# Side-chain swaps in a nanobody against a bacterial OmpA-like domain

This site on a bacterial OmpA-like domain-containing protein poses a problem of mixed chemistry. Acidic and basic side chains share its strands with small nonpolar residues, next to a polar loop. A binder has to cover that surface while finding partners for the polar groups it buries.

Target: MQTVFRHMLSGWISAAVLLFVGENSYACDGSGNLPGQNFDLMFEQNAATVSEEQAKKLEDWVSKMLLQFPIREGVGVSGVAEPVETDPEELSARRAESARQLLVHLGLNKERYAVHSYVYERMSVQDDENAKRAEITLLPGCPDNCCVNK

Starting nanobody: QVQLQESGGGLEQAGDSLRLSCAASGLTRRNRIIGWFRQAPGKEREFVAYIDRRSGSTYYTNSVKGRFTISRDNAKNTVYLQMNSLKPEDTAVYYCARGLLGFPEDAERYADYWGQGTQVTVSS

The two are predicted to dock like this:
């Protein structure tokens, strides 16, 4: 009976080391691997005001987001301007702020916001031709709060 | 479908250099943030660095600033972490992750997909 214990430990140590290296069972994957929900708010050239048509589209989208995702981790907003537009760095920032203000007004008012802006740079030959927009991303929360319960 | 695959991990001596790669597929223009995180045995996963793929802006945790450099090759959909002046304290599993355009101090909270990890071991 005394020697059985040593054989069991030897085998388990080897197997356990390999398994433990490959398994990180306690790591959360952010929002539980729920994909971000995206909306492009479009602007006219040189404009940072939101048209009535775009405001209505955004309102419909926000209504769906509030219904579908009761737990929301945050909202990302990136204002974008094309290089040929007037003062494109400032324009992109104004587009981001216009989008943020409208999103808050439409009911996404409890979330943390990450607000950025940039001047469009083609990353591939298949990139968009119309980059006059605010790129909006809603990050849904983990349904069971897999990382933290707060 | 998004896939992130880390590579380039290994065993190094203190003071050596190592370059990690994060090969990505299925990313869209909206997947702006690619970051590196690490988890040492018995410790919480911690932020290392991230890059905004659209603007090129980079952010580093204090313990790696000046030693590590994050960079991108958008044509290859690949993000690199160049690790110079390695220390035993850098020993960890290194993960790449994609995220929302987020807050640097909370980058892990806003990551929505993770790679499988690559082991880096630095001996004295």
């Amino acid at each position: 009976m005394q020697t059985v214990f040593r054989h069991m430990l030897s085998g388990w140590i080897s197997a356990a080391v390999l398994l433990f290296v490959g398994e990180n069972s306690y790591a959360c994957d952010g929002s539980g691997n729920l994909p971000g929900q995206n909306f492009d708010l479009m602007f006219e050239q040189n404009a940072a005001t939101v048209s009535e048509e775009q405001a209505k589209k955004l309102e419909d989208w926000v209504s769906k987001m509030l219904l579908q995702f009761p737990i929301r981790e945050g909202v990302g907003v990136s204002g974008v301007a094309e290089p040929v537009e007037t003062d494109p760095e400032e324009l992109s920032a104004r587009r981001a702020e216009s989008a943020r203000q409208l999103l808050v007004h439409l009911g996404l008012n409890k979330e943390r916001y990450a607000v950025h802006s940039y001047v469009y740079e083609r990353m591939s030959v298949q990139d968009d031709e119309n980059a006059k927009r605010a790129e909006i991303t809603l990050l849904p929360g983990c349904p069971d709060n897999c990382c933290v319960n707060k | 479908q998004v896939q992130l695959q880390e590579s380039g991990g290994g065993l190094e001596q203190a003071g050596d250099s190592l370059r990690l790669s994060c090969a990505a597929s299925g990313l869209t223009r909206r997947n702006r943030i690619i970051g590196w995180f690490r988890q040492a045995p018995g410790k919480e996963r911690e932020f290392v660095a991230y890059i905004d793929r659209r603007s090129g802006s980079t952010y580093y945790t204090n313990s790696v600033k000046g030693r590590f450099t994050i960079s991108r090759d958008n044509a290859k959909n690949t993000v690199y972490l160049q690790m110079n002046s390695l220390k035993p304290e850098d020993t960890a599993v290194y993960y790449c992750a994609r995220g929302l355009l987020g807050f640097p101090e909370d980058a892990e909270r806003y990551a929505d997909y993770w790679g499988q990890g690559t082991q880096v071991t630095v001996s004295s």

Numbering runs sequentially along each chain, without an antibody scheme. All structures and binding effects here are computed, and only experiments could confirm them.

At the start, the binder's CDR1 arginines face an acidic patch around target Asp40, and CDR2 lies against Tyr118 and Met123. CDR3 covers the strands bearing Ala114 and Leu139 and forms salt bridges with Glu73 and Arg112. Each variant is built on the best design so far and compared with it.

## Arg30Lys

Arg30Lys reduces predicted binding. The binder's Arg30 packs against target Asn38, pairs with Asp40 and hydrogen-bonds to the Ile136 backbone. With lysine, no reliable pose emerges, so positive charge alone appears insufficient here.

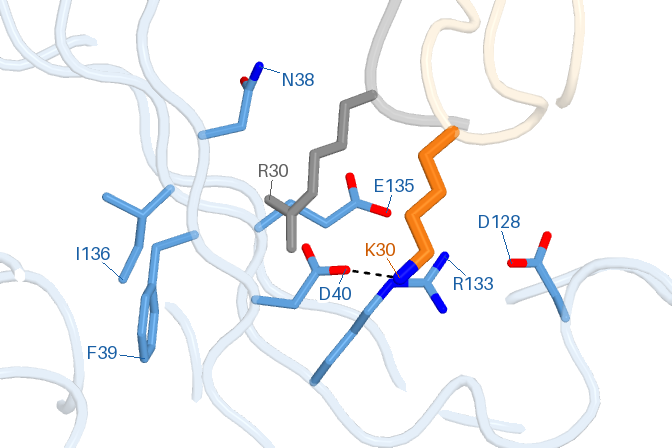
Arg30Lys near target Asn38, Asp40 and Ile136, with the old side chain gray, the new one orange and target residues blue. The close-ups each come from a single predicted structure, whose polar contacts are dashed; only those that persist from model to model count as bonds in the text.

## Gly102Leu

Gly102Leu leaves predicted binding essentially unchanged. Glycine only grazes target Ala114 and His116, whereas leucine rests against His116. The binder's Arg54 gains contact with Tyr120, but its Arg30 loses the bond to Ile136, perhaps offsetting the gains. The starting design stays.

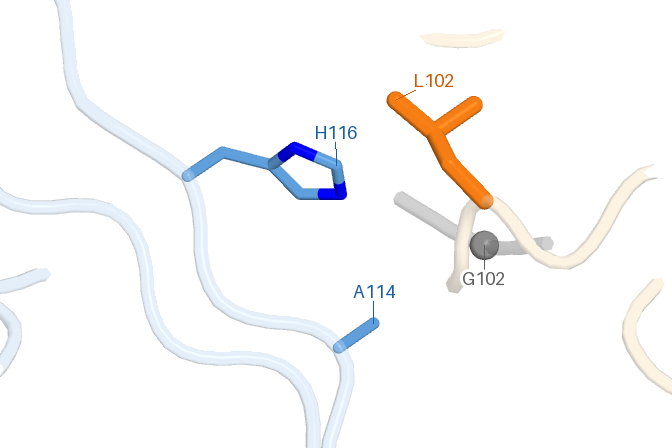
Gly102Leu beside target Ala114 and His116.

## Arg29Ser

Arg29Ser underperforms in silico. The binder's Arg29 forms salt bridges with target Asp40, Asp128 and Glu135, despite lying against the like-charged Arg133. Serine, short and neutral, probably cannot serve this acidic cluster, and the complex becomes uncertain.

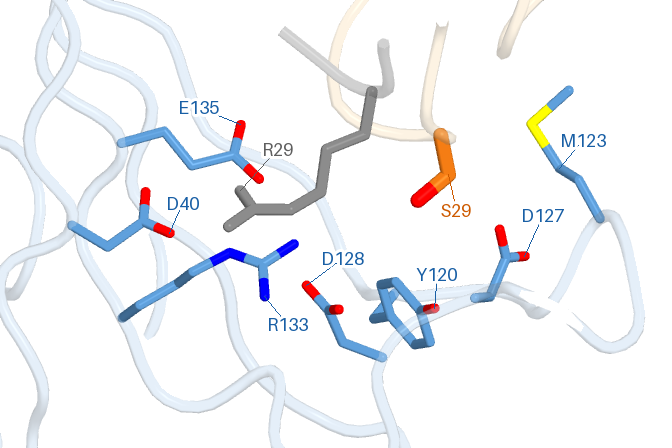
Arg29Ser with target Asp40, Asp128, Arg133 and Glu135.

## Arg30Asn/Arg32Asn

For Arg30Asn/Arg32Asn, predicted binding is about the same. The binder's Asn30 keeps contact with target Asn38 but gives up Asp40 and Ile136. Asn32 loses arginine's hydrogen bond to Ser78 and its packing on Tyr118. A new hydrogen bond from binder Asn31 to target Thr137 may compensate. The pair is not kept.

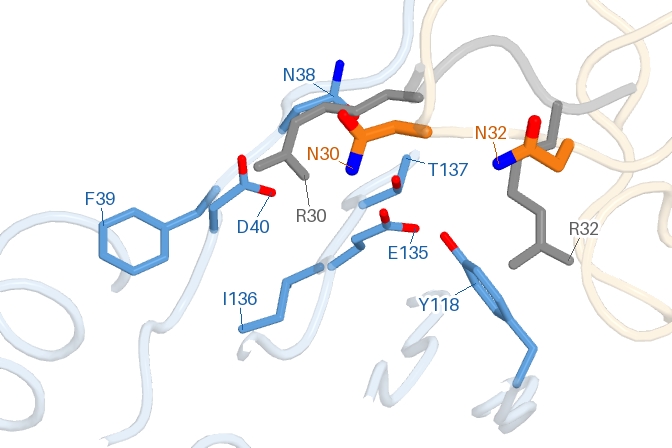
Arg30Asn/Arg32Asn near target Asn38, Asp40, Tyr118 and Thr137.

## Arg30Tyr/Arg32Asn

Arg30Tyr/Arg32Asn improves predicted binding and becomes the best design so far. The binder's Tyr30 lies against target Asn38, Asp40 and Glu135, replacing the salt bridge to Asp40 with a hydrogen bond. Asn32 again has no stable partner, and binder Leu101 gains contact with Ala114. Only position 30 differs from the previous variant, so tyrosine accounts for the edge over it, plausibly by combining a broad ring with a hydroxyl.

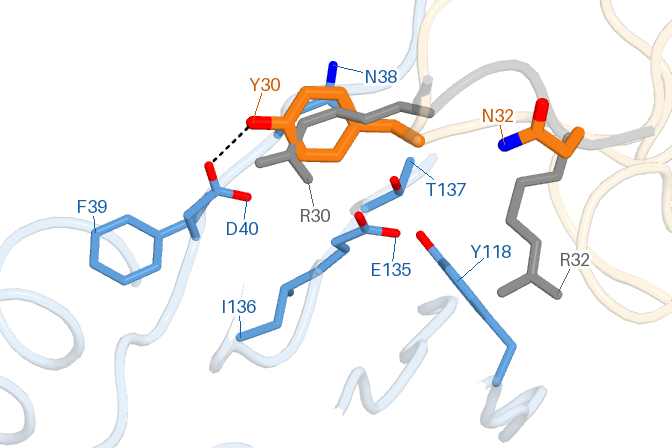
Arg30Tyr/Arg32Asn with target Asn38, Asp40, Tyr118 and Glu135.

## Leu101Pro

Leu101Pro is predicted to destabilize the complex. The binder's Leu101 covers target Gly74, Val75 and Ala114. Proline contacts His116 instead, and the pose shifts, bringing binder Asp112 against Leu139. The compact, rigid ring probably cannot fill leucine's place.

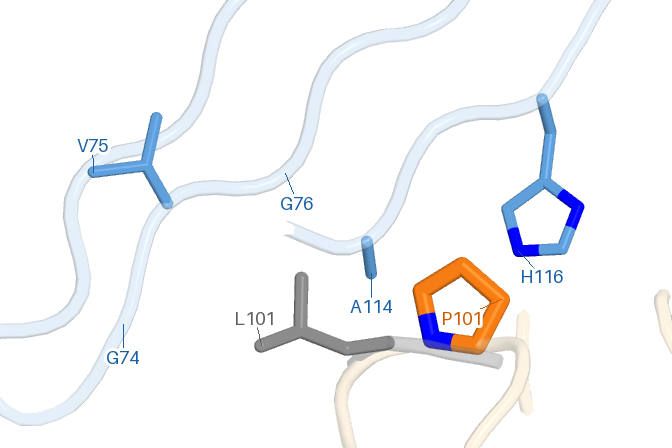
Leu101Pro with target Gly74, Val75, Ala114 and His116.

## Leu101Thr/Arg109Tyr

Leu101Thr/Arg109Tyr is a poorer predicted binder. The binder's Thr101 merely brushes target Ala114 and His116. Tyr109 touches Glu73 but lacks arginine's salt bridge to it and the backbone hydrogen bond to Asn33. The nanobody shifts, gaining a salt bridge from its Arg54 to Glu135 but losing the one from its Glu105 to Arg112. Either swap could be responsible.

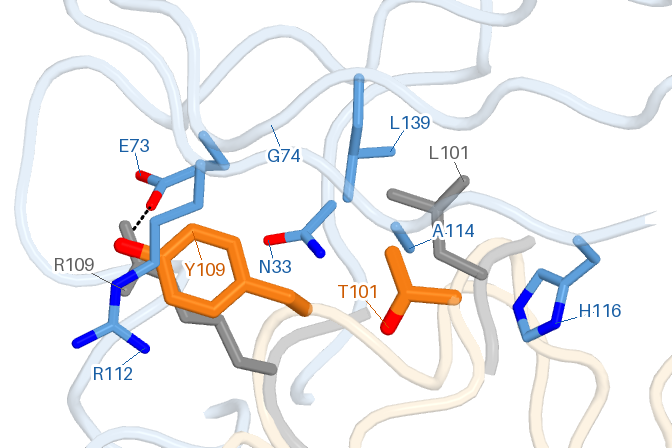
Leu101Thr/Arg109Tyr near target Asn33, Glu73 and Ala114, with the old binder overlaid on the new pose.

## Tyr30Ser/Glu108Tyr

Tyr30Ser/Glu108Tyr sharply reduces predicted binding. The model yields no dependable pose. The binder's Glu108 had no lasting target contact, while Tyr30 engaged Asn38, Asp40 and Glu135. Removing that ring is the likelier cause, though the swaps are not separated.

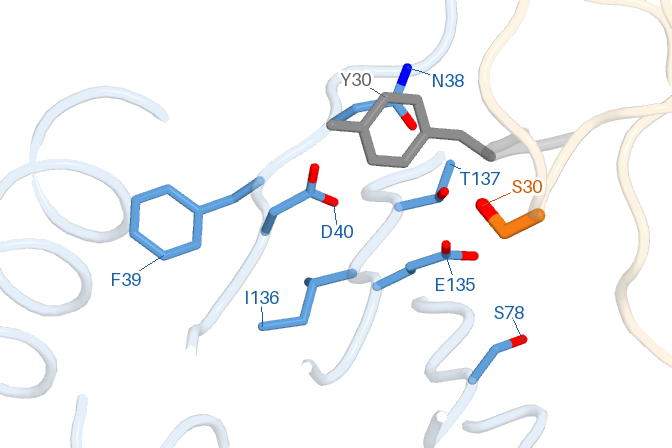
Tyr30Ser near target Asn38, Asp40 and Glu135.

## Leu101Asn

The predicted effect of Leu101Asn is negative. Asparagine trades the packing on target Gly74, Val75 and Ala114 for a hydrogen bond to Ser78. Binder Arg54 gains Glu135 and Leu100 gains Thr137, while Glu105 loses Arg112. Together with proline and threonine, this suggests that position 101 needs leucine's nonpolar reach.

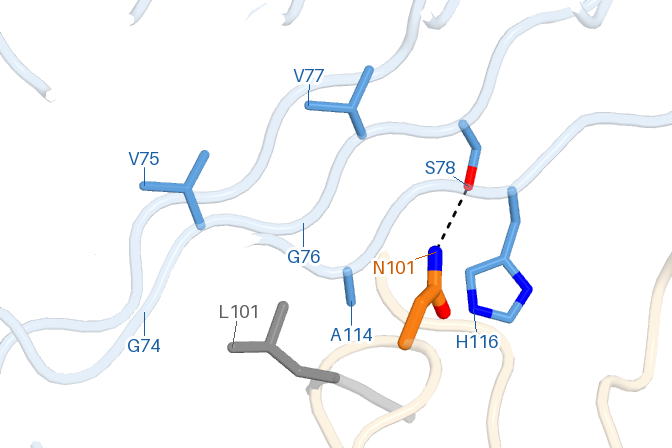
Leu101Asn with target Gly74, Val75, Ser78 and Ala114.

## Tyr30Pro/Arg109Lys

Tyr30Pro/Arg109Lys underperforms in silico. The binder's Pro30 sits against target Met123, away from tyrosine's partners around Asp40. Lys109 keeps the backbone bond to Asn33 but not the salt bridge to Glu73. Both losses may contribute.

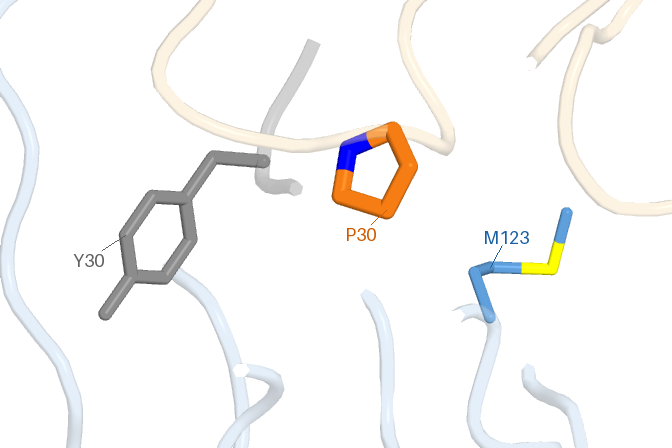
Tyr30Pro beside target Met123, with the old binder overlaid on the new pose.

## Leu100Gln/Tyr110Phe

Leu100Gln/Tyr110Phe outperforms the best design so far in silico and replaces it. Where the binder's Leu100 packed on target Leu139, glutamine hydrogen-bonds to the Gly36 backbone. Phe110 keeps tyrosine's contacts with Glu73 and Leu139. Binder Phe103 gains Gly74, although Tyr30 and Leu101 lose some packing. An amide plausibly suits the exposed loop backbone, but this variant cannot divide the credit.

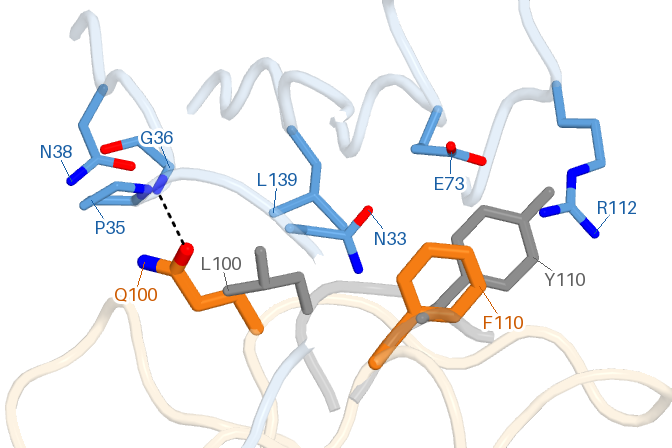
Leu100Gln/Tyr110Phe with target Gly36, Glu73 and Leu139.

## Asp112Glu

Asp112Glu lowers predicted binding. The binder's Asp112 just reaches target Ser31, and the longer glutamate skims Leu34, Gly36 and Leu139. Such faint contacts do not explain the decline.

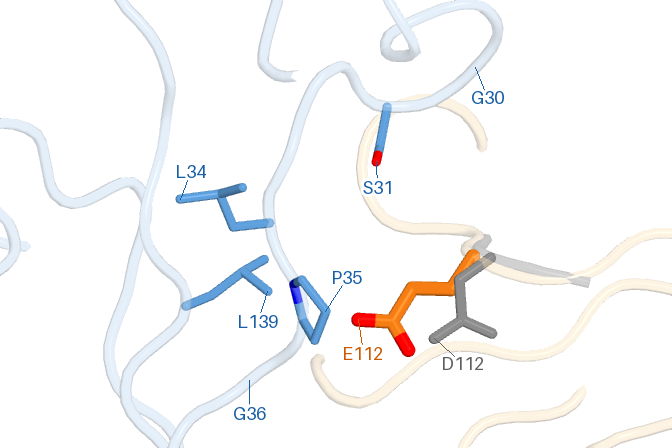
Asp112Glu near target Ser31, Leu34, Gly36 and Leu139.

## Tyr30Leu

Tyr30Leu is predicted to destabilize the complex greatly. The binder's Tyr30 packs on target Asn38 and hydrogen-bonds to Asp40, while leucine holds no contact. The pose moves and binder Leu101 leaves Val75. Nonpolar bulk alone seems a poor match for this polar patch.

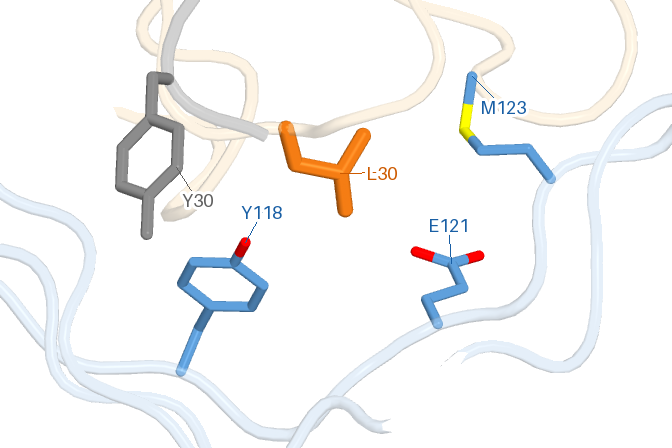
Tyr30Leu with target Tyr118, Glu121 and Met123, the old binder overlaid on the new pose.

## Arg53Ile

Arg53Ile is a better predicted binder and is carried forward. The binder's Arg53 hardly reaches target Met123, and isoleucine has no persistent contact. Nearby, however, binder Ser55 now packs against target His116 and Ser57 hydrogen-bonds to it. The benefit may be indirect, through how CDR2 settles.

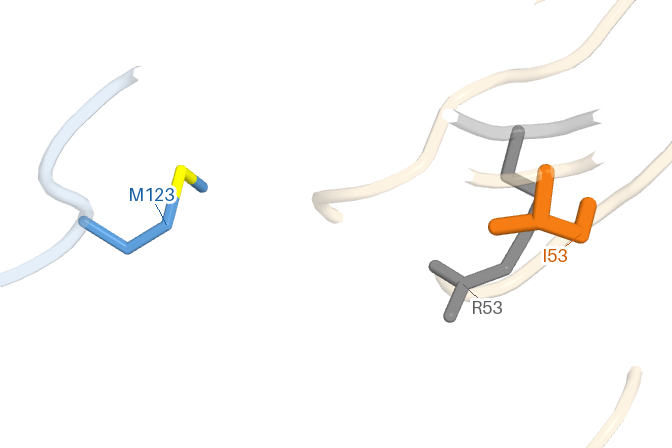
Arg53Ile near target Met123.

## Ile53Arg/Gln100Leu

The double reversal Ile53Arg/Gln100Leu has a strongly negative predicted effect. The binder's Leu100 still touches target Leu139 but cannot make glutamine's bond to Gly36. Arg53 finds no partner, the CDR2 serines leave His116, and Phe103 leaves Gly74. The drop appears larger than the gain from Arg53Ile alone, suggesting that Gln100 also contributes.

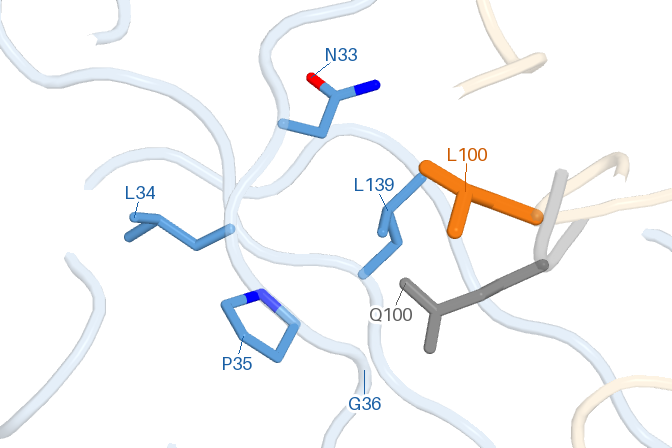
Gln100Leu with target Gly36 and Leu139.

## Gly99Leu

With Gly99Leu, predicted binding improves, giving a new best design so far. Neither residue holds a target contact, but the neighboring Gln100 now hydrogen-bonds to target Ser31, Asn33 and the Leu34 backbone. Binder Ser55 loses His116, and Phe110 loses Glu73 and Arg112. Replacing flexible glycine may steady CDR3 and turn the glutamine toward the target loop.

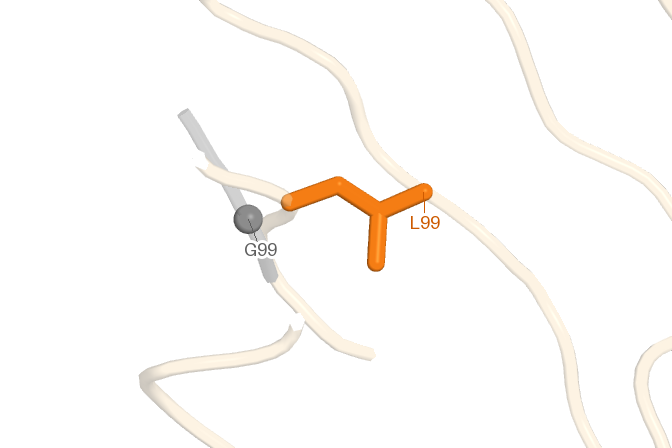
Gly99Leu, with no target residue close enough to draw.

## Asp112Tyr

Asp112Tyr is a far poorer predicted binder. The binder's Asp112 lightly touches target Asp29, Gly30 and Ser31, and tyrosine makes no lasting contact. Binder Phe110 regains Glu73, but Gln100 loses Ser31, Arg29 loses Glu129 and Asp52 loses His116. Since glutamate also falls short, the small aspartate may help shape CDR3.

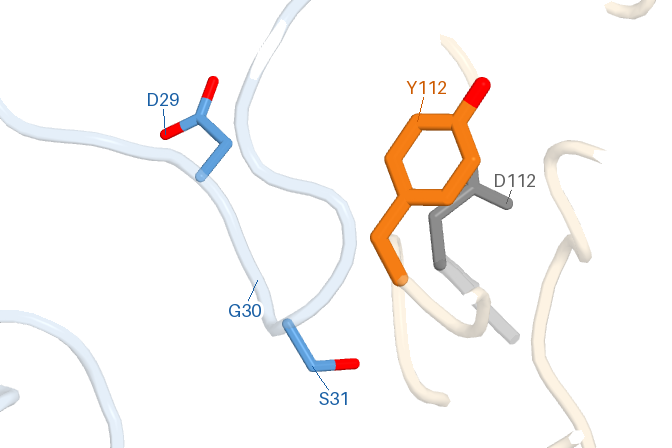
Asp112Tyr near target Asp29, Gly30 and Ser31.

## The best design

The best design overall carries Arg30Tyr/Arg32Asn/Arg53Ile/Gly99Leu/Leu100Gln/Tyr110Phe. Its predicted binding is far better than the starting nanobody's, and its interface is modelled with confidence.

Final nanobody: QVQLQESGGGLEQAGDSLRLSCAASGLTRYNNIIGWFRQAPGKEREFVAYIDIRSGSTYYTNSVKGRFTISRDNAKNTVYLQMNSLKPEDTAVYYCARLQLGFPEDAERFADYWGQGTQVTVSS

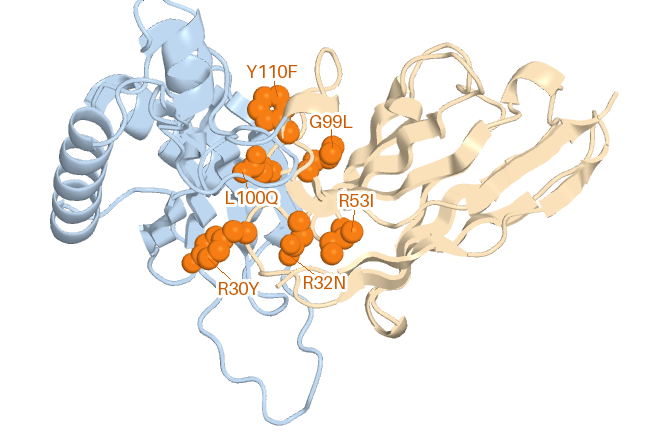
The whole final complex, with the target pale blue, the binder pale orange and side chains that differ from the start as orange spheres.

## What this target wants

At the target's acidic patch, the predictions favor binder Arg29 against Asp40, Glu129 and Glu135, with Tyr30 packing on Asn38 and hydrogen-bonding to Asp40. In CDR3, they favor an amide at 100 for the loop from Ser31 to Leu34, and leucine at 101 over Gly74 and Val75. The phenyl rings of binder Phe103 and Phe110 extend this nonpolar cover to Ala114 and Leu139.

The favored design also retains binder Arg109 opposite Glu73, Asp106 opposite Arg112, and Arg54 against Tyr118 and Glu135, though none is tested alone. Away from direct contact, isoleucine at 53 and leucine at 99 appear to help by positioning their neighbors.

The predictions disfavor serine at binder position 29, lysine or leucine at 30, proline or small polar residues at 101, and larger replacements for Asp112.